# Varying a nanobody against a Bacteroidota VOC family protein

The target was a VOC family protein from Bacteroidota: MSWNHSINWFEIPALNLERAFNFYNIVLGGHVRKGTFGNGDLVLFDVPFSTGEAVGGAIVVRPDLKPTTEGPVIYINTFDNIDECINRVSVAGGKVIVDKIDLGKFGYSAIIIDSEGNKIGLHQNTK

The starting binder was this nanobody (both chains are numbered sequentially): QVQLQESGGGLVQPGGSLRLSCAASGRTGRPIISSWFRQAPGKEREFVAVADLSPGFLFYADSVQGRFTVSRDDAKNTVYLQMNSLKPEDTAVYYCAIGVKLRGGKYDVYWGQGTQVTVSS

Backbone model:
């Protein structure tokens, strides 16, 4: 059995769940959906996980989990569309703070501030 | 400095229609991506619609889906928001943003100053 994923789940805090949904839906060109967990609403990253091999995550509103630029940075998979994603950030209500960087064999990355105030990475593999 | 100016707002009865226009007050390039937001009194600015023509992405907020349509006139470098079946809840100041592609594939983004839409009998 191989250790194929270094994380199993991630959460991105939001102050306004609808605003965050619209932001990521615009920036990623889809790939998020509204959902529930228990009685609470959240936004799910809509990845194919039928085998349990895809890593999912959510955008959540919790009193003790605040948007920040001062912590771990999650790099969101942009497939082969990082340029389109970067170009949508501003019109979606966010800000690009580090423009696209060519990482050679590791692909491309950028750093943004999302609609909620989080520092978020964007990444595209070249492989 | 270039800014966008929205027009076409006003007072309309419930069920009525308006078409908002968004054109630059100075010189801009051809719009490639456009978006509309709105802000009602005492509420945060909320997303309404976005159209990205390269590579072709169109998305509307749930509250306006089926009633609002974005379009553009490339000859006039103008984008439009057609608002049909208007409701009192649509009362807000409407803002547009336009992204214009620069050399090197980056966008320059311009925001409008807003136009009032009031839906009341």
């Amino acid at each position: 059995m191989s250790w194929n994923h270094s994380i199993n789940w991630f959460e991105i805090p939001a102050l306004n769940l609808e605003r965050a949904f619209n932001f990521y839906n615009i920036v990623l060109g889809g790939h998020v959906r509204k959902g529930t967990f228990g009685n609470g609403d959240l936004v799910l990253f809509d990845v194919p996980f039928s085998t349990g091999e895809a890593v999912g995550g959510a955008i959540v509103v919790r009193p003790d989990l605040k948007p920040t630029t001062e912590g771990p940075v999650i790099y969101i998979n942009t497939f082969d569309n990082i340029d389109e994603c970067i170009n949508r950030v501003s019109v979606a209500g966010g800000k690009v703070i580090v423009d696209k960087i060519d990482l050679g064999k590791f692909g491309y990355s950028a750093i943004i501030i999302d609609s909620e105030g989080n520092k978020i990475g964007l990444h595209q593999n070249t492989k | 400095q270039v800014q966008l100016q929205e027009s076409g707002g006003g007072l309309v009865q419930p069920g009525g229609s308006l078409r908002l226009s968004c054109a630059a007050s100075g010189r801009t390039g051809r719009p490639i991506i456009s978006s509309w937001f709105r802000q009602a009194p005492g509420k945060e600015r909320e997303f309404v619609a976005v159209a990205d023509l390269s590579p072709g992405f169109l998305f509307y907020a749930d509250s306006v889906q089926g009633r609002f349509t974005v379009s553009r006139d490339d000859a006039k470098n103008t984008v439009y928001l057609q608002m049909n079946s208007l409701k009192p809840e649509d009362t807000a100041v409407y803002y547009c943003a336009i992204g214009v592609k620069l050399r090197g594939g980056k966008y320059d983004v311009y925001w409008g100053q807003g136009t009032q839409v009031t839906v009341s009998s």

All structures were predicted, and every effect on binding was judged from those computed complexes rather than measured.

1. The first variant had leucine in place of the binder's Phe59, a CDR2 residue that lay against the target's Phe21, Asn22, Asn25 and Ile26. By the model, it was less likely to bind than the starting design, which remained the reference. No reliable pose emerged. Leucine is hydrophobic too, but probably covered this stretch of helix less well than a flat ring.

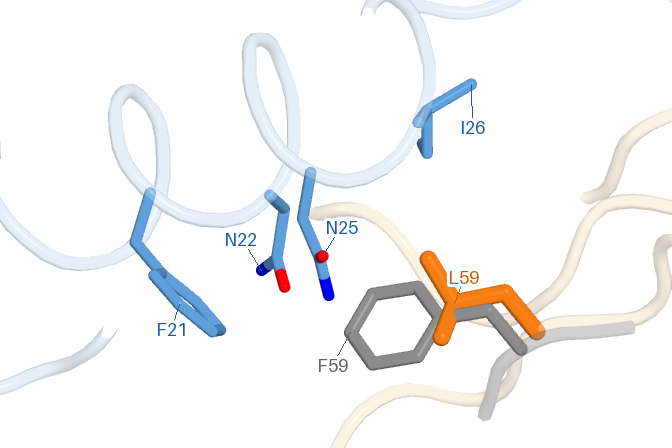
Leucine in place of Phe59 near target Phe21, Asn22, Asn25 and Ile26, with the old side chain gray, the new one orange and the target blue. Here and below, any dashes link polar atoms that lie close in one sampled model; the text counts only contacts that most of the models share.

2. Next came tyrosine in place of CDR2's Asp52, which formed a salt bridge with the target's Arg88. The model rated this variant far less likely to bind and could not place it confidently. Losing the charge, adding a bulky ring, or both could explain that.

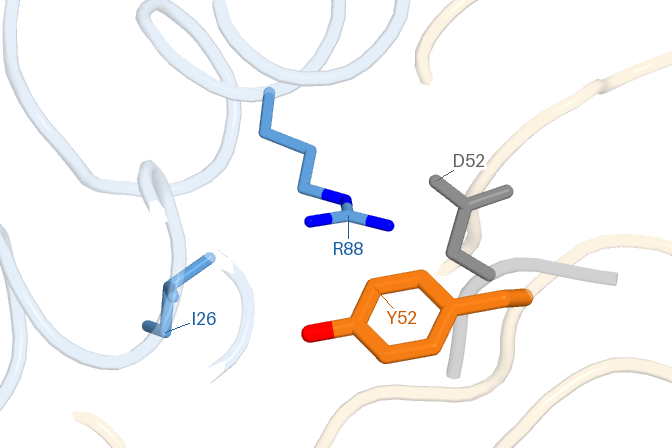
Tyrosine in place of Asp52, overlaid on the reference pose, with target Ile26 and Arg88.

3. Alanine went in place of Ser54, a CDR2 residue that only grazed the target's Glu84. Binding became less likely in the prediction, and the pose was uncertain. So slight a contact does not explain the loss, though the hydroxyl may have helped shape the loop.

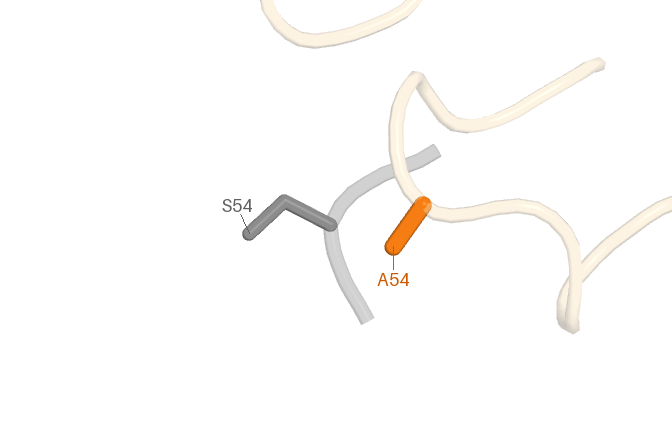
Alanine in place of Ser54, overlaid on the reference pose, with no target residue close enough to draw.

4. This variant had arginine in place of Ser54 and asparagine in place of Phe57, whose ring rested on the target's Ile26, Gly29 and Arg88. It was far less likely to bind, by the model, and had no dependable pose. Either the lost aromatic packing or a new positive charge near Arg88 could have been responsible.

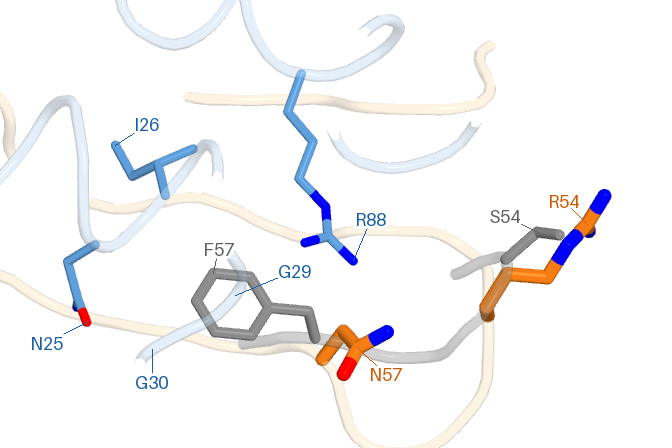
Arginine in place of Ser54 and asparagine in place of Phe57, overlaid on the reference pose, with target Asn25, Ile26, Gly29, Gly30 and Arg88.

5. Glutamate was tried in place of Val50, the CDR2 residue sitting against the target's Ile26. The model made binding far less likely and settled on no clear pose. The swap probably pushed a charge into a hydrophobic contact, where nothing repaid the cost of shedding its water.

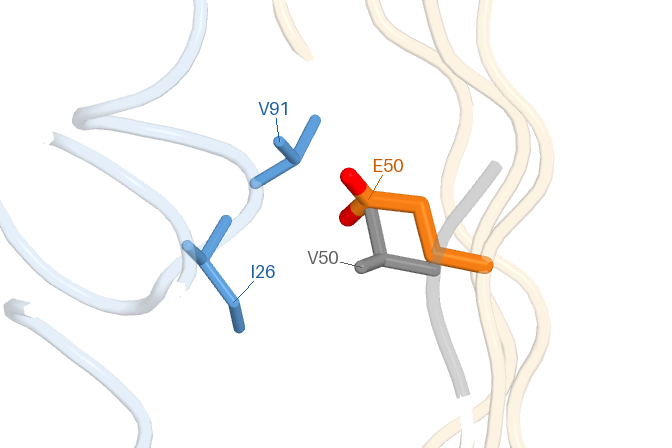
Glutamate in place of Val50, overlaid on the reference pose, with target Ile26 and Val91.

6. With aspartate in place of Pro55, CDR2 changed at a point that had leaned on the target's Glu84. This variant was more likely to bind, by the model, and became the reference. Asp55 formed a salt bridge with Arg88, joining Asp52 around that positive charge, which plausibly accounted for the gain. In CDR1, Ile33 also gained packing on the target's Asn87, and Ser35 on its Val91.

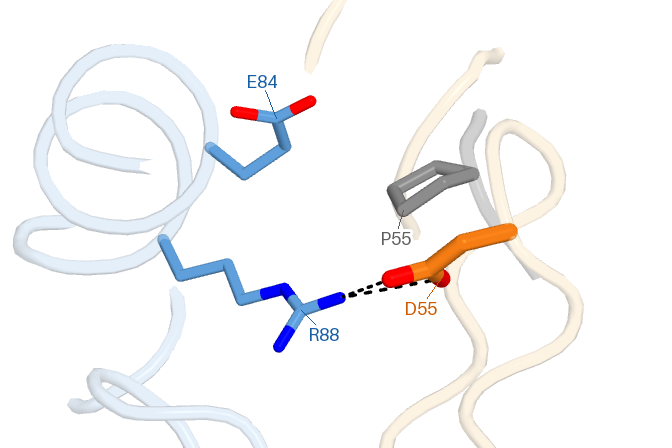
Aspartate in place of Pro55, with target Glu84 and Arg88.

7. In CDR3, arginine went in place of Tyr107, which packed against the target's Asn87. The prediction had this variant more likely to bind, so the swap was kept alongside Asp55. Arg107 formed salt bridges with Asp83 and Asp99, lay along Ile86 and Asn87, and hydrogen-bonded to Asn87. Its long stem and guanidinium tip apparently supplied both packing and a match for the acidic patch. The binder's Ile32 also picked up contact with Asn87, and Ile33 with Arg88.

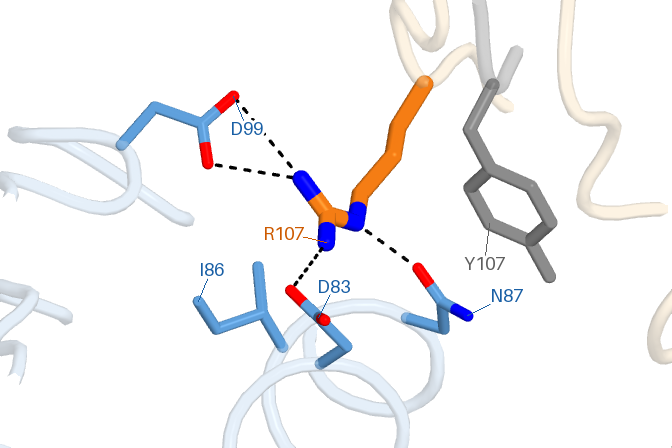
Arginine in place of Tyr107, with target Asp83, Ile86, Asn87 and Asp99.

8. The next variant combined phenylalanine in place of Ser35 with alanine in place of CDR3's Val109. Ser35 had touched the target's Val91 and hydrogen-bonded to its backbone, while Val109 met Ser90. The pair left the nanobody far less likely to bind in the model, without a trustworthy pose. A ring at 35 would forfeit the hydrogen bond and might crowd Val91, but this variant alone could not separate the swaps.

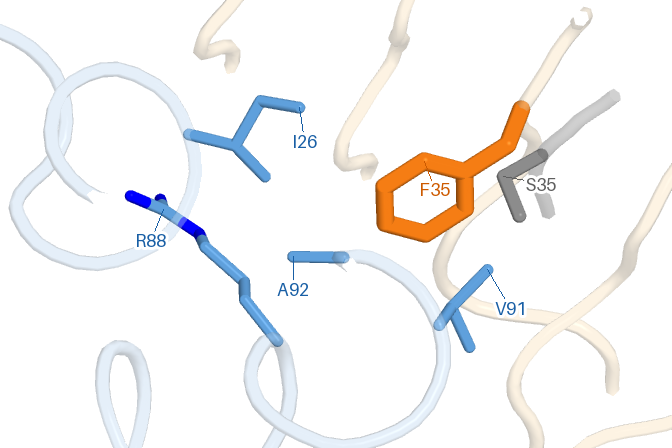
Phenylalanine in place of Ser35, with target Ile26, Arg88, Val91 and Ala92.

9. Tryptophan in place of Phe59, on the target's Phe21 to Ile26 stretch, came with lysine in place of Arg107, the partner of Asp83 and Asp99. By the model, binding was far less likely. Trp59 touched only Phe21 and Asn25, Lys107 kept only packing on Asn87, and the binder's Ile32 and Ile33 lost contact with Asn87 and Arg88, respectively. Keeping a ring and a positive charge seemed insufficient without the original shapes, though either swap may have dominated.

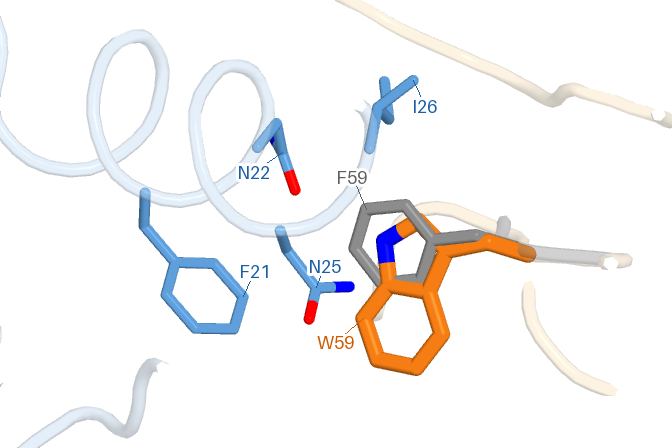
Tryptophan in place of Phe59, with target Phe21, Asn22, Asn25 and Ile26.

10. Threonine in place of Ser35 added a methyl group beside the hydrogen bond to the target's Val91. The variant came out less likely to bind in the model. Thr35 scarcely reached Val91, the hydrogen bond was gone, and the binder's Ile32 came off Asn87. The branch may have kept the hydroxyl from lining up with the backbone.

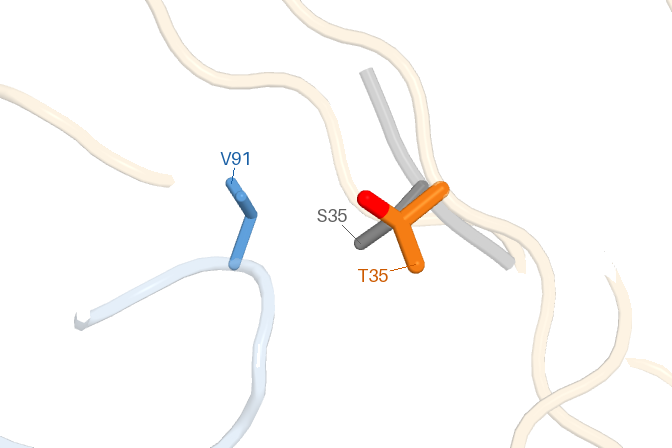
Threonine in place of Ser35, with target Val91.

11. Leucine went in place of Ile32, which rested on the target's Asn87. The model found it about as likely to bind as the reference, which was retained. Leu32 only brushed Asn87, suggesting that this contact contributed little.

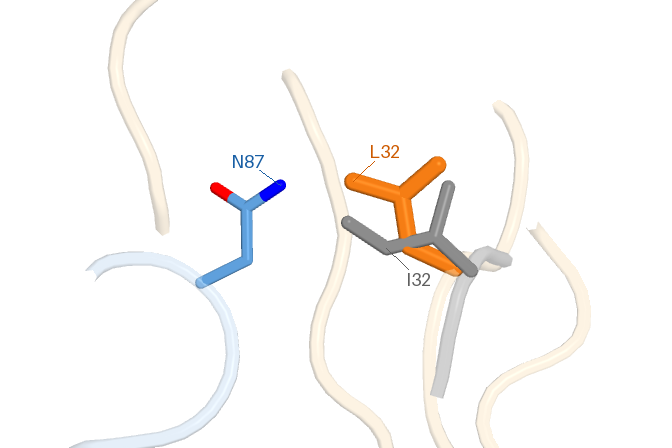
Leucine in place of Ile32, with target Asn87.

12. This variant had valine in place of Ile33, which contacted the target's Arg88 and Val91, and serine in place of CDR3's Arg103, which had no consistent partner. It was far more likely to bind, by the model, and became the reference with both swaps. Val33 kept the Val91 contact alone, Ser103 made no lasting contact, and the binder's Asp52 now packed against Arg88 as well as pairing with its charge. A shorter residue at 33 may have let Arg88 settle, or Ser103 may have altered CDR3. These modest contact changes did not explain so large a gain or show which swap produced it.

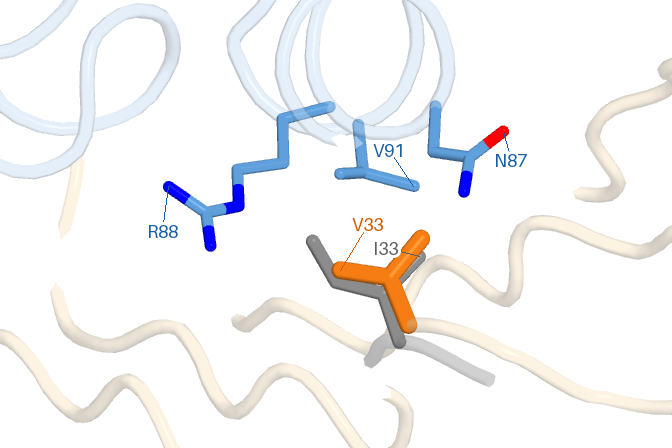
Valine in place of Ile33, with target Asn87, Arg88 and Val91.

13. Alanine in place of Val109, against the target's Ser90, was now tried alone. The predicted likelihood of binding hardly moved, and the reference stood. Ala109 just skimmed Ser90 and Val91, while the binder's Ala97 and Trp111 closed on Val91, perhaps compensating. This pointed to Phe35 as the main problem in variant 8, although the reference had since changed.

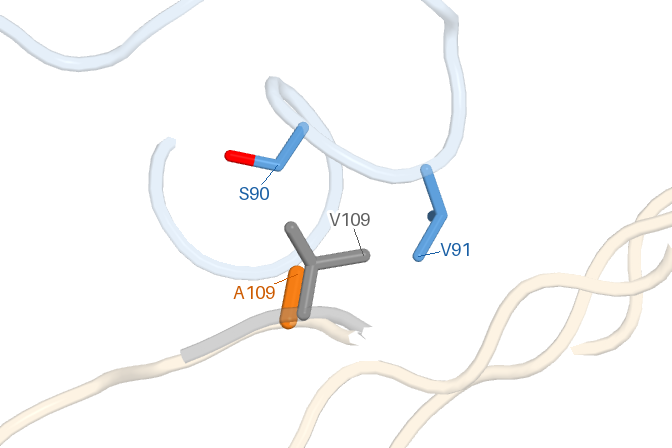
Alanine in place of Val109, with target Ser90 and Val91.

14. Histidine in place of Val33 and tyrosine in place of Val109 put rings where valines had met the target's Val91 and Ser90. The model judged the variant far less likely to bind and offered no firm pose. One or both rings were probably too bulky to sit against that helix.

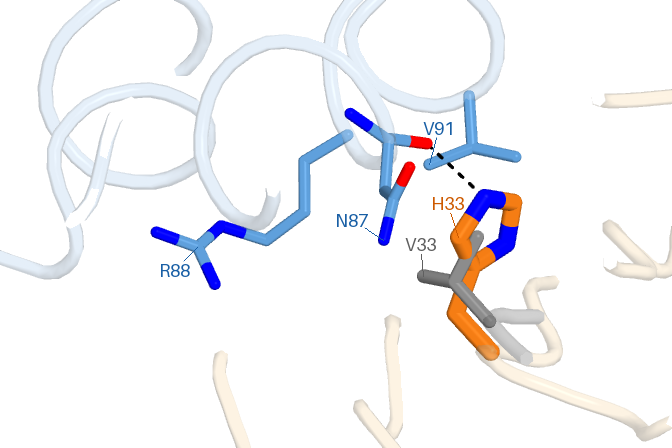
Histidine in place of Val33, with target Asn87, Arg88 and Val91.

15. Isoleucine went in place of Pro31, a CDR1 residue with no regular target contact. Binding was about equally likely by the model, and the swap was not carried forward. Ile31 found no stable partner either, which may explain the indifference, although the binder's Ala97 gained contact with Val91.

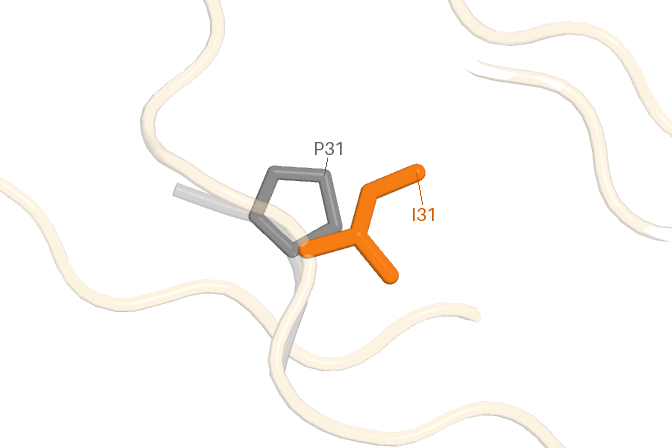
Isoleucine in place of Pro31, with no target residue close enough to draw.

16. Glycine in place of Ser35 removed the side chain that hydrogen-bonded to the target's Val91. In the model, this made the nanobody less likely to bind. Gly35 hardly met Val91, the binder's Phe37 shifted from Ala92 to Val91, and Val33 reached Arg88, while Arg107 lost its salt bridge to Asp83. Together with the threonine variant, this suggested that the site needed a well-placed hydroxyl as well as a small residue.

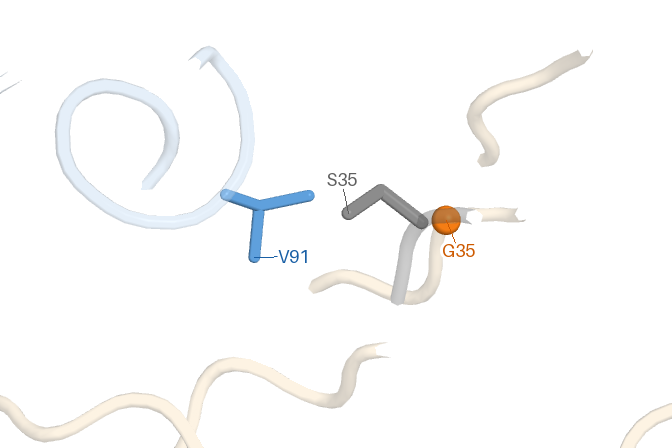
Glycine in place of Ser35, with target Val91.

17. Serine in place of Phe59, against the target's Phe21 to Ile26 stretch, was paired with asparagine in place of Arg107, beside Asp83 and Asp99. The variant was far less likely to bind, according to the model. Ser59 only hydrogen-bonded to Asn25, Asn107 only packed on Asn87, and the binder's Ile32 left Asn87. New contacts from its Glu44 to Asn16, Asp55 to Glu84 and Val109 to Val91 apparently could not offset the combined loss of aromatic packing and salt bridges.

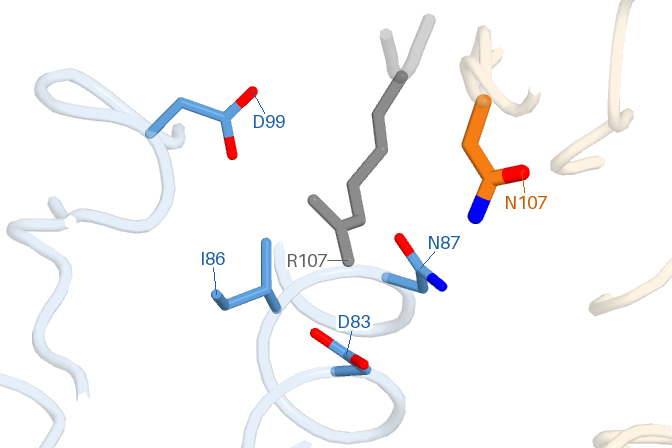
Asparagine in place of Arg107, with target Asp83, Ile86, Asn87 and Asp99.

The best design was variant 12, carrying Val33, Asp55, Ser103 and Arg107. By the model, it was far more likely to bind than the starting nanobody, and its interface was predicted with confidence.

Its sequence was: QVQLQESGGGLVQPGGSLRLSCAASGRTGRPIVSSWFRQAPGKEREFVAVADLSDGFLFYADSVQGRFTVSRDDAKNTVYLQMNSLKPEDTAVYYCAIGVKLSGGKRDVYWGQGTQVTVSS

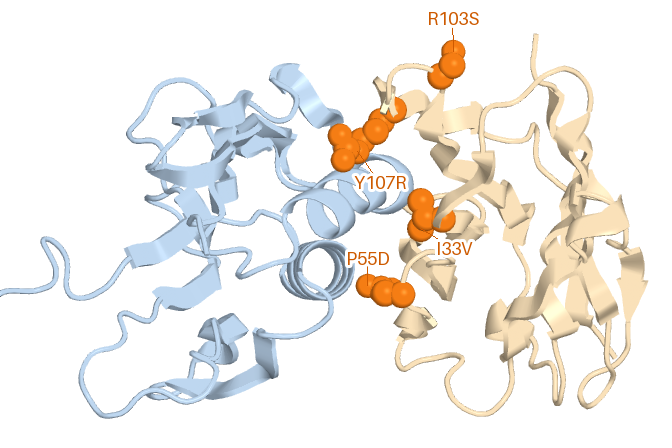
The final complex, with the target pale blue, the binder pale orange and side chains that differ from the start as orange spheres.

Against this target, the predictions favored a hydrophobic surface over the helix from Phe21 to Ile26, supplied by the binder's Phe47, Val50, Phe57 and Phe59, with phenylalanine the best residue tried at 59. They also favored matched charges: aspartates at binder positions 52 and 55 for the target's Arg88, and arginine at 107 for its Asp83 and Asp99. Around the target's Val91, they preferred a compact fit, with serine at 35 bonding to the backbone and valine at 33, though that valine was only tried together with Ser103. The framework contacts of Phe37 with Ala92, Glu44 with Arg19 and Asp62 with Lys34 were retained but never tested, as was Asp62's like-charge approach to Glu18.

Binder positions 31, 32 and 109 tolerated the aliphatic swaps tried. The predictions argued against a charge at 50, losing Ser54, and trading away Asp52 or the hydrogen bond from Ser35. On the weaker evidence of paired swaps, they also disfavored replacing Phe57 or Arg107 and putting rings next to the target's Ser90 and Val91.